What makes a nanobody hold on to 6-carboxy-5,6,7,8-tetrahydropterin synthase?

The target is bacterial 6-carboxy-5,6,7,8-tetrahydropterin synthase, and the binder is a nanobody; residues are numbered sequentially along each chain shown.

Target sequence: MLLLTKKTRFCCSHTLRKKEWNDQKNFEVFGQCSNLHGHNYILEVTVRGDINDESGMIINLNTVGKIVNEKIVNVIDHTNLNTDIPAFTDRVPTLENMVMVFWDWLEQALPPGTLAKLTLYETENNKIEYTKE

Starting nanobody, the first current lead: QVQLQESGGGLVQAGGSLRLSCAASAALSSFEWIGWYRQAPGKERAAAAAAINGGGFYAADSVKGRFTISRDNAKNTVYLQMNSLKPEDTAVYYCAALVVRGGITRYWGQGTQVTVSS

The predicted pose of the binder on its target:
Amino acid sequence: MLLLTKKTRFCCSHTLRKKEWNDQKNFEVFGQCSNLHGHNYILEVTVRGDINDESGMIINLNTVGKIVNEKIVNVIDHTNLNTDIPAFTDRVPTLENMVMVFWDWLEQALPPGTLAKLTLYETENNKIEYTKE
Amino acid sequence: QVQLQESGGGLVQAGGSLRLSCAASAALSSFEWIGWYRQAPGKERAAAAAAINGGGFYAADSVKGRFTISRDNAKNTVYLQMNSLKPEDTAVYYCAALVVRGGITRYWGQGTQVTVSS
């Protein structure tokens, strides 16, 4: 089975906090991440499909790139997730929640069933992978 | 605005075949993809098949080998040929298409019911 991956980058800031918790509880759970901070993220979008016999492609990577830019990069880049992005108004913008929100956004825009995996790095040392098998 | 019109749904016995059509009000080349979702009662919408502009076709694992997607560019129509139908294929089938033009817009048809009896 062939998998095709498009890598992209963006930066944004966030605070890991629950509105229902006081400062002490938020610091106990999230530590220093309860303060405003940001990351230079790397997102890898992995798609699957059959090769078109005429073109030799599963999908044109330019199409994947357009979709990722419109759904994620142009929306998120240089923003504060907590204040600027409605999906994170009542959802703590953890790496886990970010990747699941991105999955929902991309699944709605990529060709039906072709989204195979997302990998989201917040640093070179920290990543999350998400699949929906 | 783009309009998608499904047809070809109905009642069929298990093991039978149906061919769904999705007629688009625009040239198929204007879509990044056009394809099919299905939604059984009480279930989430699920991908069935897609035709990708400039690319290949995709069929979900649950229907691979049984469903075939094709297109007629002259008629702006995408077809879903559904063979060896099973009761679990019973669903409303929706045609959908995506345009990227200064933003992303996904268009939906009204849906067509497919019912597979045992």
């Amino acid at each position: 089975m062939l998998l095709l991956t498009k890598k992209t980058r963006f930066c944004c800031s966030h605070t890991l906090r629950k509105k229902e918790w006081n400062d002490q509880k938020n610091f106990e759970v999230f530590g220093q991440c309860s303060n405003l901070h940001g990351h230079n993220y790397i997102l890898e979008v992995t798609v699957r499909g059959d090769i078109n016999d005429e073109s030799g492609m599963i999908i044109n990577l330019n199409t994947v790139g357009k979709i990722v830019n419109e759904k994620i990069v142009n929306v998120i880049d240089h923003t504060n997730l907590n204040t600027d992005i409605p999906a994170f108004t009542d959802r703590v913008p953890t790496l886990e929640n970010m990747v699941m929100v991105f999955w929902d956004w991309l699944e709605q825009a990529l060709p039906p069933g072709t989204l195979a995996k997302l990998t989201l790095y917040e640093t070179e040392n920290n990543k999350i992978e998400y699949t929906k098998e | 605005q783009v309009q998608l019109q499904e047809s070809g749904g109905g009642l069929v016995q298990a093991g039978g075949s149906l061919r769904l059509s999705c007629a688009a009000s625009a040239a198929l080349s204007s879509f990044e993809w056009i394809g099919w979702y299905r939604q059984a009662p009480g279930k989430e919408r699920a991908a069935a098949a897609a035709a990708i502009n400039g690319g290949g076709f995709y069929a979900a694992d649950s229907v691979k080998g049984r469903f075939t997607i094709s297109r007629d560019n002259a008629k702006n129509t995408v077809y879903l040929q559904m063979n060896s139908l099973k009761p679990e294929d019973t669903a409303v089938y929706y045609c959908a298409a995506l345009v990227v033009r200064g933003g992303i817009t996904r268009y939906w048809g009204q849906g067509t019911q497919v019912t597979v009896s045992s």

Every structure and every binding change below is computed, not measured: a computational model scores predicted interfaces.

Q: Glycine 103 sits in the nanobody's CDR3 loop, where it only grazes the target's Glu70. Is predicted binding lower or higher after glycine 103 to tyrosine?

A: Much lower, so the current lead stays as it is. The modelled complex no longer settles into a dependable arrangement, so no new contacts can be read. A likely reason is size: tyrosine puts a bulky ring where there was no side chain at all.

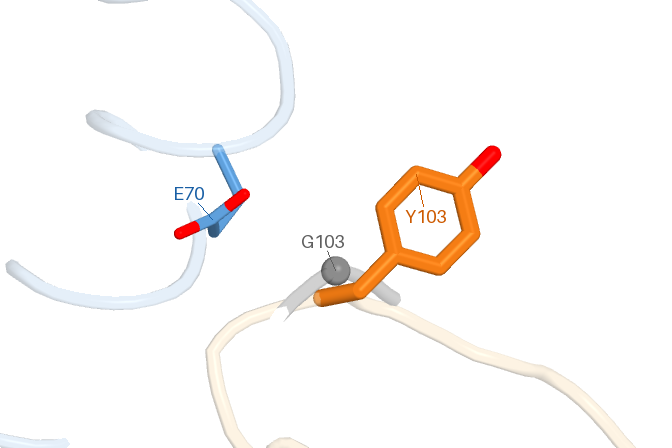
Glycine 103 to tyrosine, with the old side chain gray, the new one orange and the target's Glu70 blue; the mutant is laid onto the earlier design's pose. Dashes in these pictures mark polar contacts in a single prediction; a bond that most other predictions lack is treated as absent in the text.

Q: Glycine 54, in CDR2, uses its backbone to hydrogen-bond the target's Ser55. So if I introduce glycine 54 to aspartate, does predicted binding go down?

A: No, it goes up, and this mutant becomes the current lead. Asp54 keeps the same backbone hydrogen bond to Ser55, and its new side chain gains no listed contact. The contacts therefore don't explain the improvement.

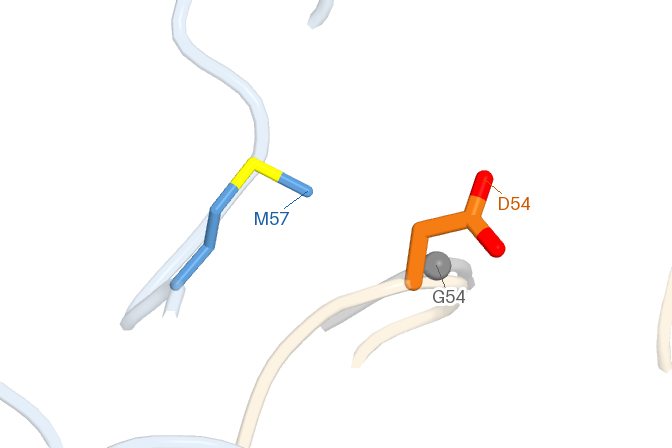
Glycine 54 to aspartate, shown with the target's Met57.

Q: Leucine 98, in CDR3, rests against the target's Ile67 and Ala109. Imagine a mutant that differs from the current lead only by leucine 98 to asparagine. How would its predicted affinity for the target compare?

A: Far lower, and the edit is dropped. The model finds no reliable pose, so Asn98's contacts stay unknown. Polarity is the probable trouble: leucine is greasy like its two neighbours on the target, and asparagine is not.

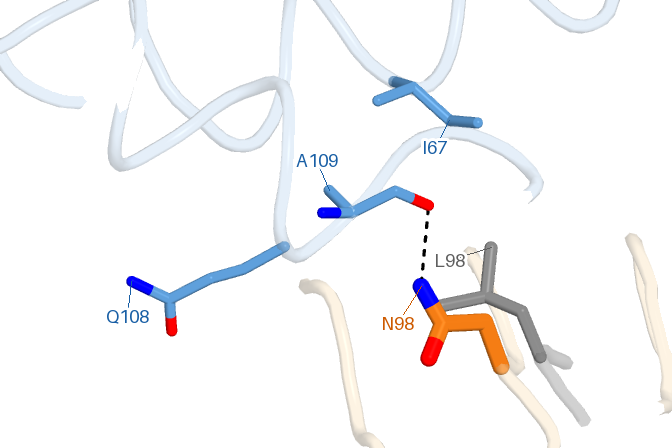
Leucine 98 to asparagine, shown with the target's Ile67, Gln108 and Ala109.

Q: Isoleucine 52, in CDR2, packs against the target's Ile59 and Pro111. Does isoleucine 52 to proline cost us anything in predicted binding?

A: Yes, a great deal, so the current lead is unchanged. Again the modelled pose is too uncertain to read. Proline is still nonpolar, but it is smaller and its ring is tied to its own backbone, so it may fill this spot less well.

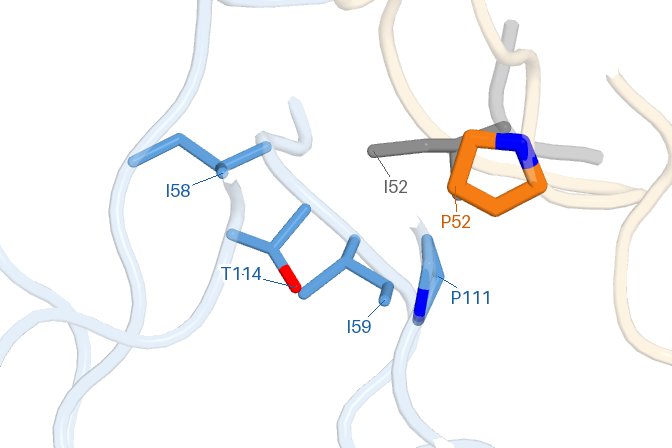
Isoleucine 52 to proline, shown with the target's Ile58, Ile59, Pro111 and Thr114.

Q: Isoleucine 104, in CDR3, lies against the target's Ile67, Glu70 and Lys71. Does isoleucine 104 to valine strengthen the predicted binding?

A: No, it stays about the same, and the current lead is kept. Val104 still packs on Glu70 and Lys71 but loses Ile67. Elsewhere, the binder's Val100 and the backbone of Gly103 pick up Glu70, while Tyr58 loses a hydrogen bond to Arg48. Valine is only slightly smaller and just as greasy, which probably explains why so little changes.

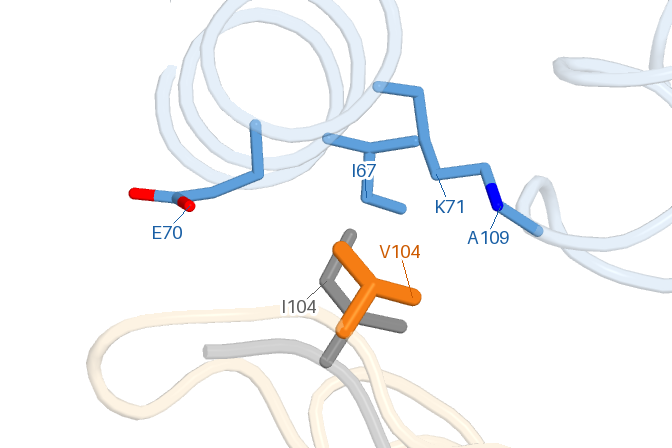
Isoleucine 104 to valine, shown with the target's Ile67, Glu70, Lys71 and Ala109.

Q: Now take two CDR3 edits together, leucine 98 to asparagine and isoleucine 104 to valine. In the current lead, Leu98 touches the target's Ile67 and Ala109, and Ile104 touches Ile67, Glu70 and Lys71. Gain, loss or no change in predicted binding?

A: A large loss; the pair is not carried forward. No trustworthy pose emerges. Since the valine edit alone is roughly neutral and the asparagine edit alone is very costly, position 98 is the likelier source.

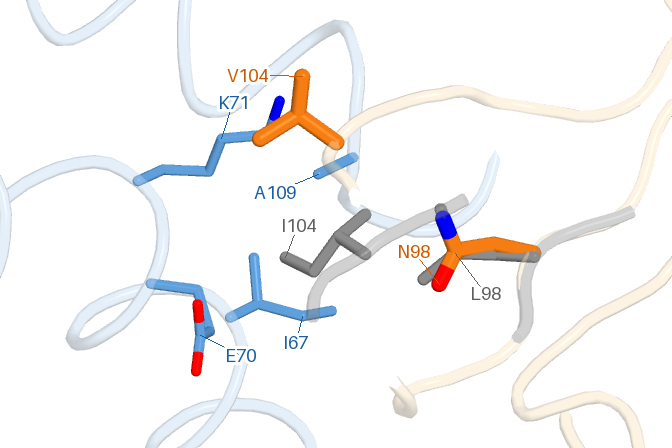
Leucine 98 to asparagine with isoleucine 104 to valine, laid onto the earlier design's pose, with the target's Ile67, Glu70, Lys71 and Ala109.

Q: Pair leucine 98 to asparagine with arginine 106 to threonine instead. Arg106, also in CDR3, packs on the target's Gln108 and hydrogen-bonds its backbone through the side chain. Is predicted binding lower or higher?

A: Much lower, so the current lead stands. The pose is again unreadable. The asparagine edit is already damaging alone, so this mutant cannot show what losing the arginine costs.

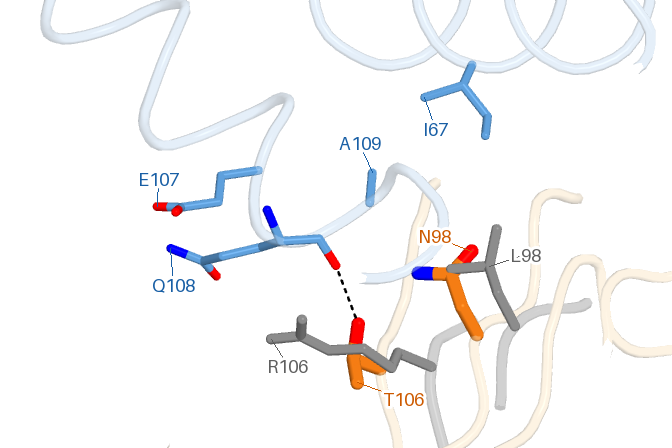
Leucine 98 to asparagine with arginine 106 to threonine, shown with the target's Ile67, Glu107, Gln108 and Ala109.

Q: Glycine 55, in CDR2, hydrogen-bonds the target's Asn52 through its backbone. So if I introduce glycine 55 to threonine, does predicted binding go down?

A: Yes, it drops, and the edit is set aside. Thr55 packs on Met57 and Asn60, but the Asn52 bond goes and the whole pose shifts. The binder's Trp33 loses Leu110 and Pro112, while Tyr37 and Arg45 find new polar partners in Gln108 and Asp104. Perhaps the added side chain is simply too big for a tight spot.

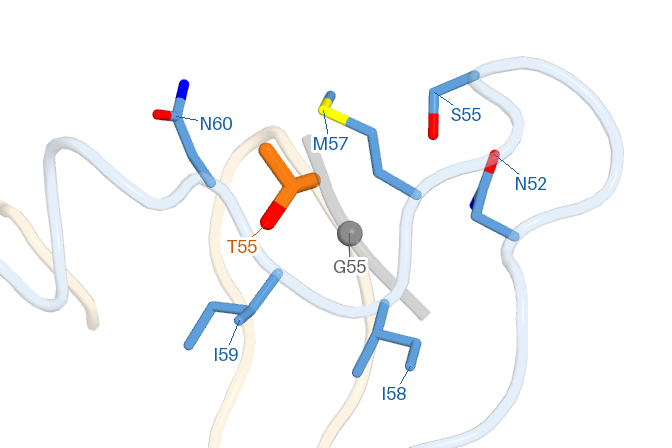
Glycine 55 to threonine, shown with the target's Asn52, Ser55, Met57, Ile58, Ile59 and Asn60.

Q: Phenylalanine 57, in CDR2, pairs backbone to backbone with the target's Asp50, and valine 100, in CDR3, packs on Lys66. Imagine a mutant that differs from the current lead only by phenylalanine 57 to threonine and valine 100 to leucine. How would its predicted affinity compare?

A: Higher, and this mutant is the new current lead. Thr57 keeps the backbone pairing and adds a side-chain hydrogen bond to Asp50; Leu100 still packs on Lys66. Tyr58 gains Gly49, though Leu98 loses Ile67. A polar threonine plausibly suits an acidic neighbour, but the edits came together, so neither can be credited alone.

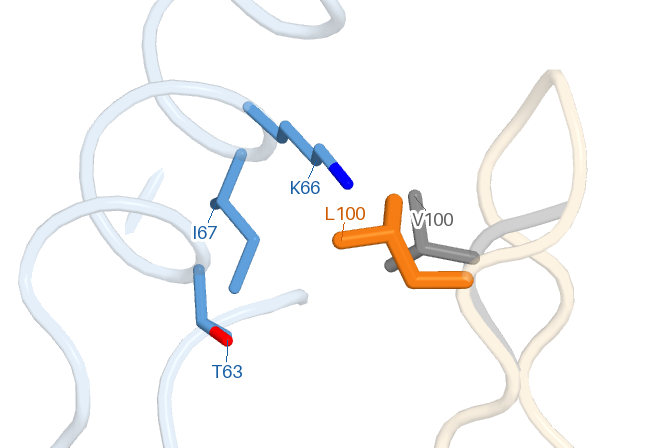
The valine 100 to leucine part of the double edit, shown with the target's Thr63, Lys66 and Ile67.

Q: Asparagine 53, in CDR2, has no steady contact with the target. Does asparagine 53 to leucine cost us anything in predicted binding?

A: No, it gains binding, and the mutant becomes the current lead. Leu53 has no steady target contact either, so the interface offers no explanation for the gain.

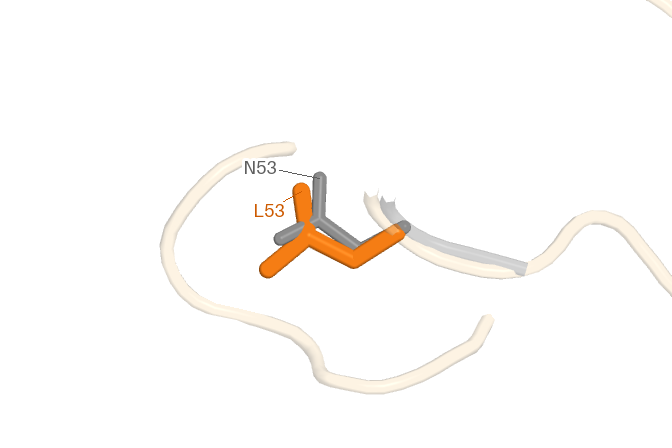
Asparagine 53 to leucine; no target residue lies close enough to be drawn.

Q: In this current lead, Ile104 packs on the target's Ile67, Glu70, Lys71 and Ala109, while Arg106 packs on Gln108 and bonds its backbone. Does combining isoleucine 104 to valine with arginine 106 to threonine strengthen the predicted binding?

A: No, binding gets much weaker, and the current lead remains. Val104 loses Ala109 but gains a backbone hydrogen bond to Lys71. Thr106 still bonds the backbone of Gln108 but no longer packs on it. The shorter threonine may be the larger problem, since the valine edit was about neutral in an earlier lead, but this pair does not prove it.

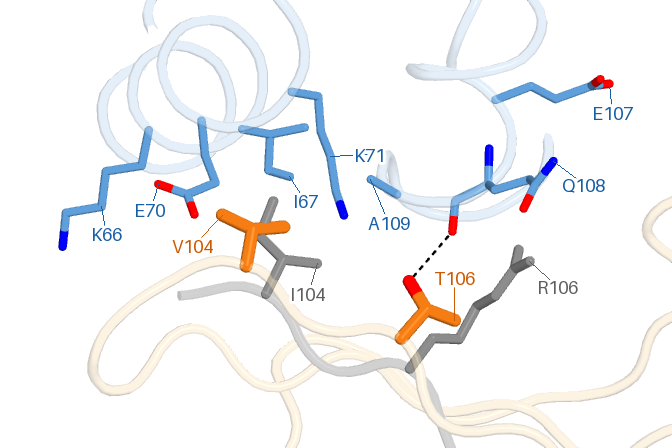
Isoleucine 104 to valine with arginine 106 to threonine, shown with the target's Lys66, Ile67, Glu70, Lys71, Glu107, Gln108 and Ala109.

Q: Leucine 98 now packs on Ala109 alone. Gain, loss or no change in predicted binding from leucine 98 to asparagine in this lead?

A: A large loss, so leucine stays. This time the contacts are visible: Asn98 hydrogen-bonds the backbone of Ala109, yet the binder's Trp33 lets go of that same residue. One new polar bond apparently doesn't repay the lost greasy packing.

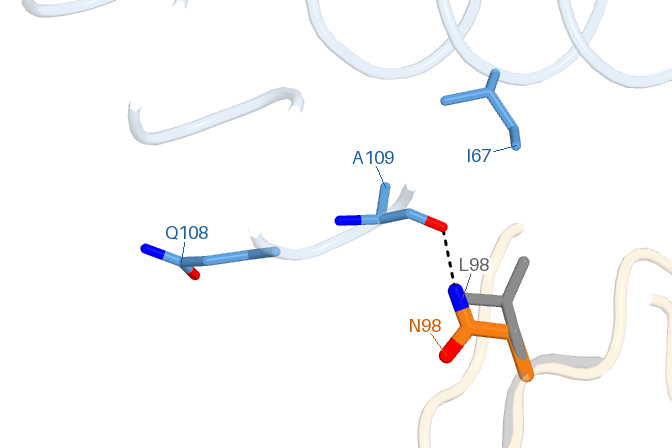
Leucine 98 to asparagine in the later lead, shown with the target's Ile67, Gln108 and Ala109.

Q: Glycine 55 still bonds Asn52 through its backbone. Is predicted binding lower or higher after glycine 55 to threonine here?

A: Much lower; the current lead is untouched. Thr55 keeps the Asn52 bond and packs on Met57 and Asn60. But neighbouring Gly56 loses its backbone bonds to Met57 and Ile58, and Thr57 loses its side-chain bond to Asp50. The extra bulk probably disturbs its neighbours.

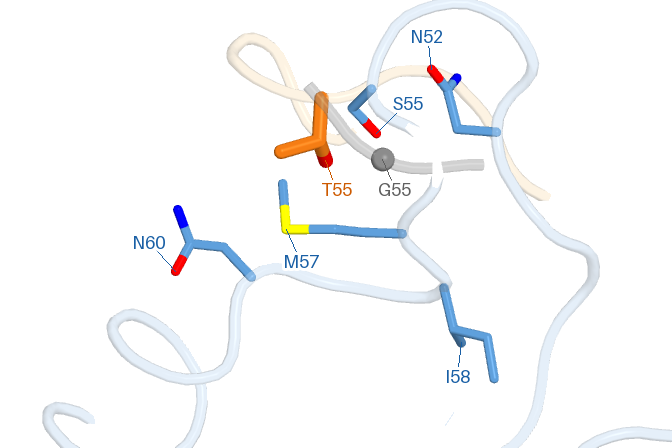
Glycine 55 to threonine in the later lead, shown with the target's Asn52, Ser55, Met57, Ile58 and Asn60.

Q: Glycine 56, in CDR2, pairs backbone to backbone with the target's Met57 and Ile58. So if I introduce glycine 56 to glutamine, does predicted binding go down?

A: Yes, it drops sharply, and the edit is not kept. Gln56's side chain bonds Asn52 and the backbones of Asp50 and Ile58, but the pose shifts and Trp33 loses Ala109, Leu110 and Pro112. A long side chain likely can't fit here without moving the binder.

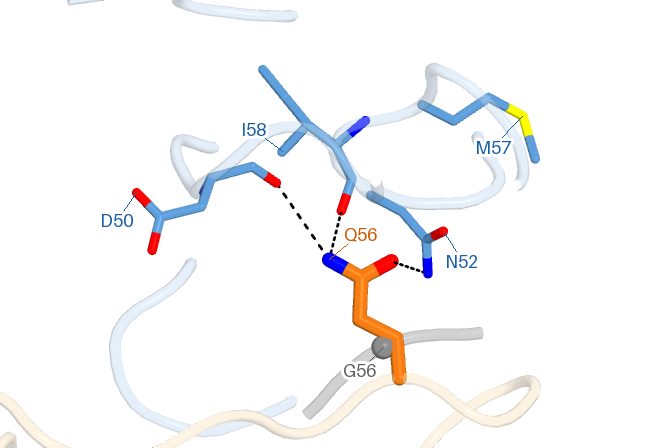
Glycine 56 to glutamine, with the old binder laid onto the new pose and the target's Asp50, Asn52, Met57 and Ile58 drawn.

Q: Tryptophan 33, in CDR1, packs on the target's Ala109, Leu110, Pro111 and Pro112 and hydrogen-bonds the backbone of Ala109. Imagine a mutant that differs from the current lead only by tryptophan 33 to phenylalanine. How would its predicted affinity compare?

A: Far lower, so tryptophan stays. Phe33 keeps only the two prolines. Phenylalanine is aromatic too, but it is smaller and its side chain cannot hydrogen-bond, which fits the lost contacts.

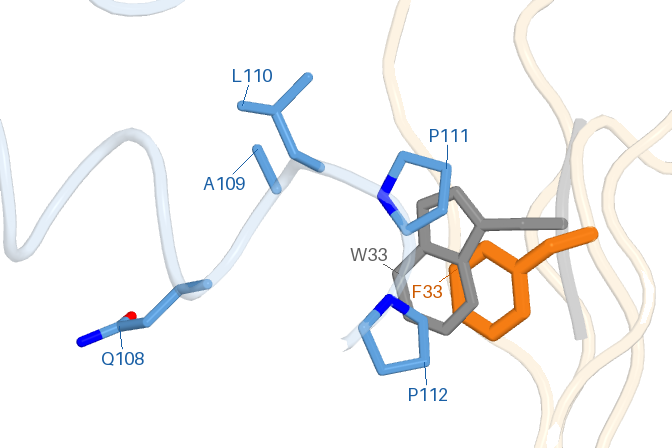
Tryptophan 33 to phenylalanine, shown with the target's Gln108, Ala109, Leu110, Pro111 and Pro112.

Q: Return to the pair leucine 98 to asparagine and isoleucine 104 to valine, now in the later lead, where Leu98 packs on Ala109 and Ile104 on Ile67, Glu70, Lys71 and Ala109. Does it cost us anything in predicted binding?

A: Yes, a large amount, and the current lead holds. Asn98 bonds the backbone of Ala109, and Val104 loses Ile67 while its backbone bonds Glu70. Trp33 again loses Ala109. The asparagine alone is enough to account for a loss of this kind.

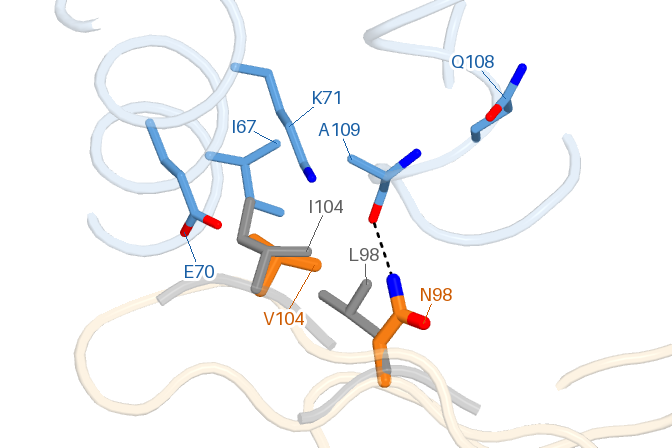
Leucine 98 to asparagine with isoleucine 104 to valine in the later lead, shown with the target's Ile67, Glu70, Lys71, Gln108 and Ala109.

Q: Ile104 packs on Ile67, Glu70, Lys71 and Ala109, and Arg106 holds Gln108 by packing and a hydrogen bond. Does isoleucine 104 to aspartate, together with arginine 106 to proline, strengthen the predicted binding?

A: No, binding gets far weaker, and the pair is rejected. Asp104 bonds Lys71 through its backbone but places a negative charge near the negative Glu70. Pro106 still packs on Gln108 but loses the hydrogen bond. Both changes look unfavorable, and their shares can't be separated.

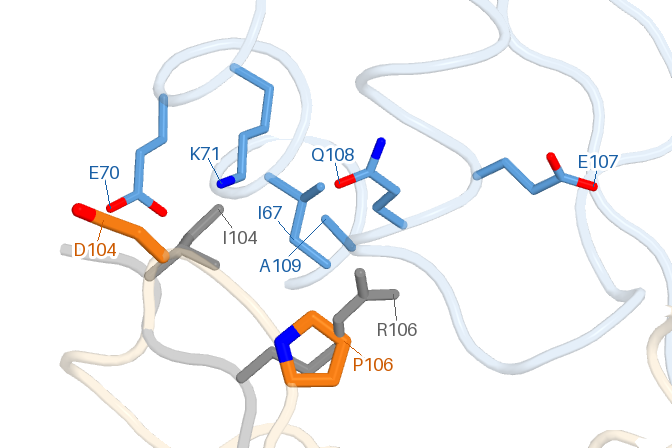
Isoleucine 104 to aspartate with arginine 106 to proline, shown with the target's Ile67, Glu70, Lys71, Glu107, Gln108 and Ala109.

The overall best is the mutant that added leucine 53. It carries Leu53, Asp54, Thr57 and Leu100, and is predicted to bind far better than the start.

Final nanobody: QVQLQESGGGLVQAGGSLRLSCAASAALSSFEWIGWYRQAPGKERAAAAAAILDGGTYAADSVKGRFTISRDNAKNTVYLQMNSLKPEDTAVYYCAALVLRGGITRYWGQGTQVTVSS

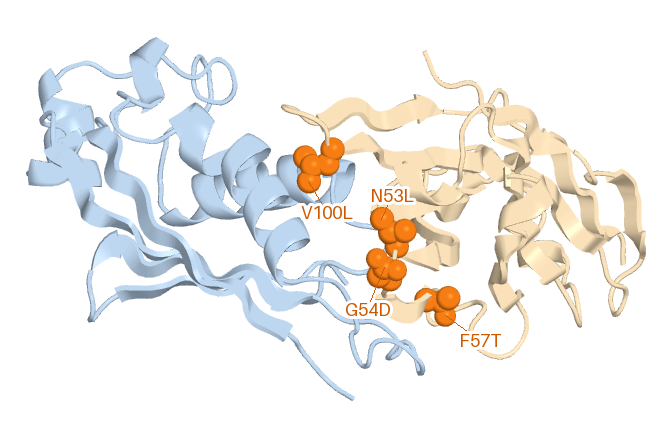
The whole final complex, target pale blue and binder pale orange, with the side chains that differ from the start as orange spheres.

What does this target want from a binder? The predictions favor a large aromatic side chain that can also hydrogen-bond at position 33, against the target's Ala109 to Pro112. They favor greasy side chains at 98 and 52; asparagine fails at 98 every time, even when it finds a hydrogen bond, and proline fails at 52. Position 104 also looks suited to a greasy side chain: valine alone is tolerated, while aspartate appears only in a failing pair, beside Glu70.

Glycines 55 and 56 are best left without side chains, so that their backbones can stay close to the target's Asn52, Met57 and Ile58. Glycine 103 does not tolerate tyrosine. Arginine 106 seems worth keeping for its hold on Gln108, though it was only ever changed alongside another residue.

Threonine 57 and leucine 100 help as a pair, with the credit unassigned. Aspartate 54 and leucine 53 each help alone, for reasons the contacts don't show. What to avoid, then, is bulk at the close-fitting glycines, polarity in the greasy patch, and probably negative charge near Glu70.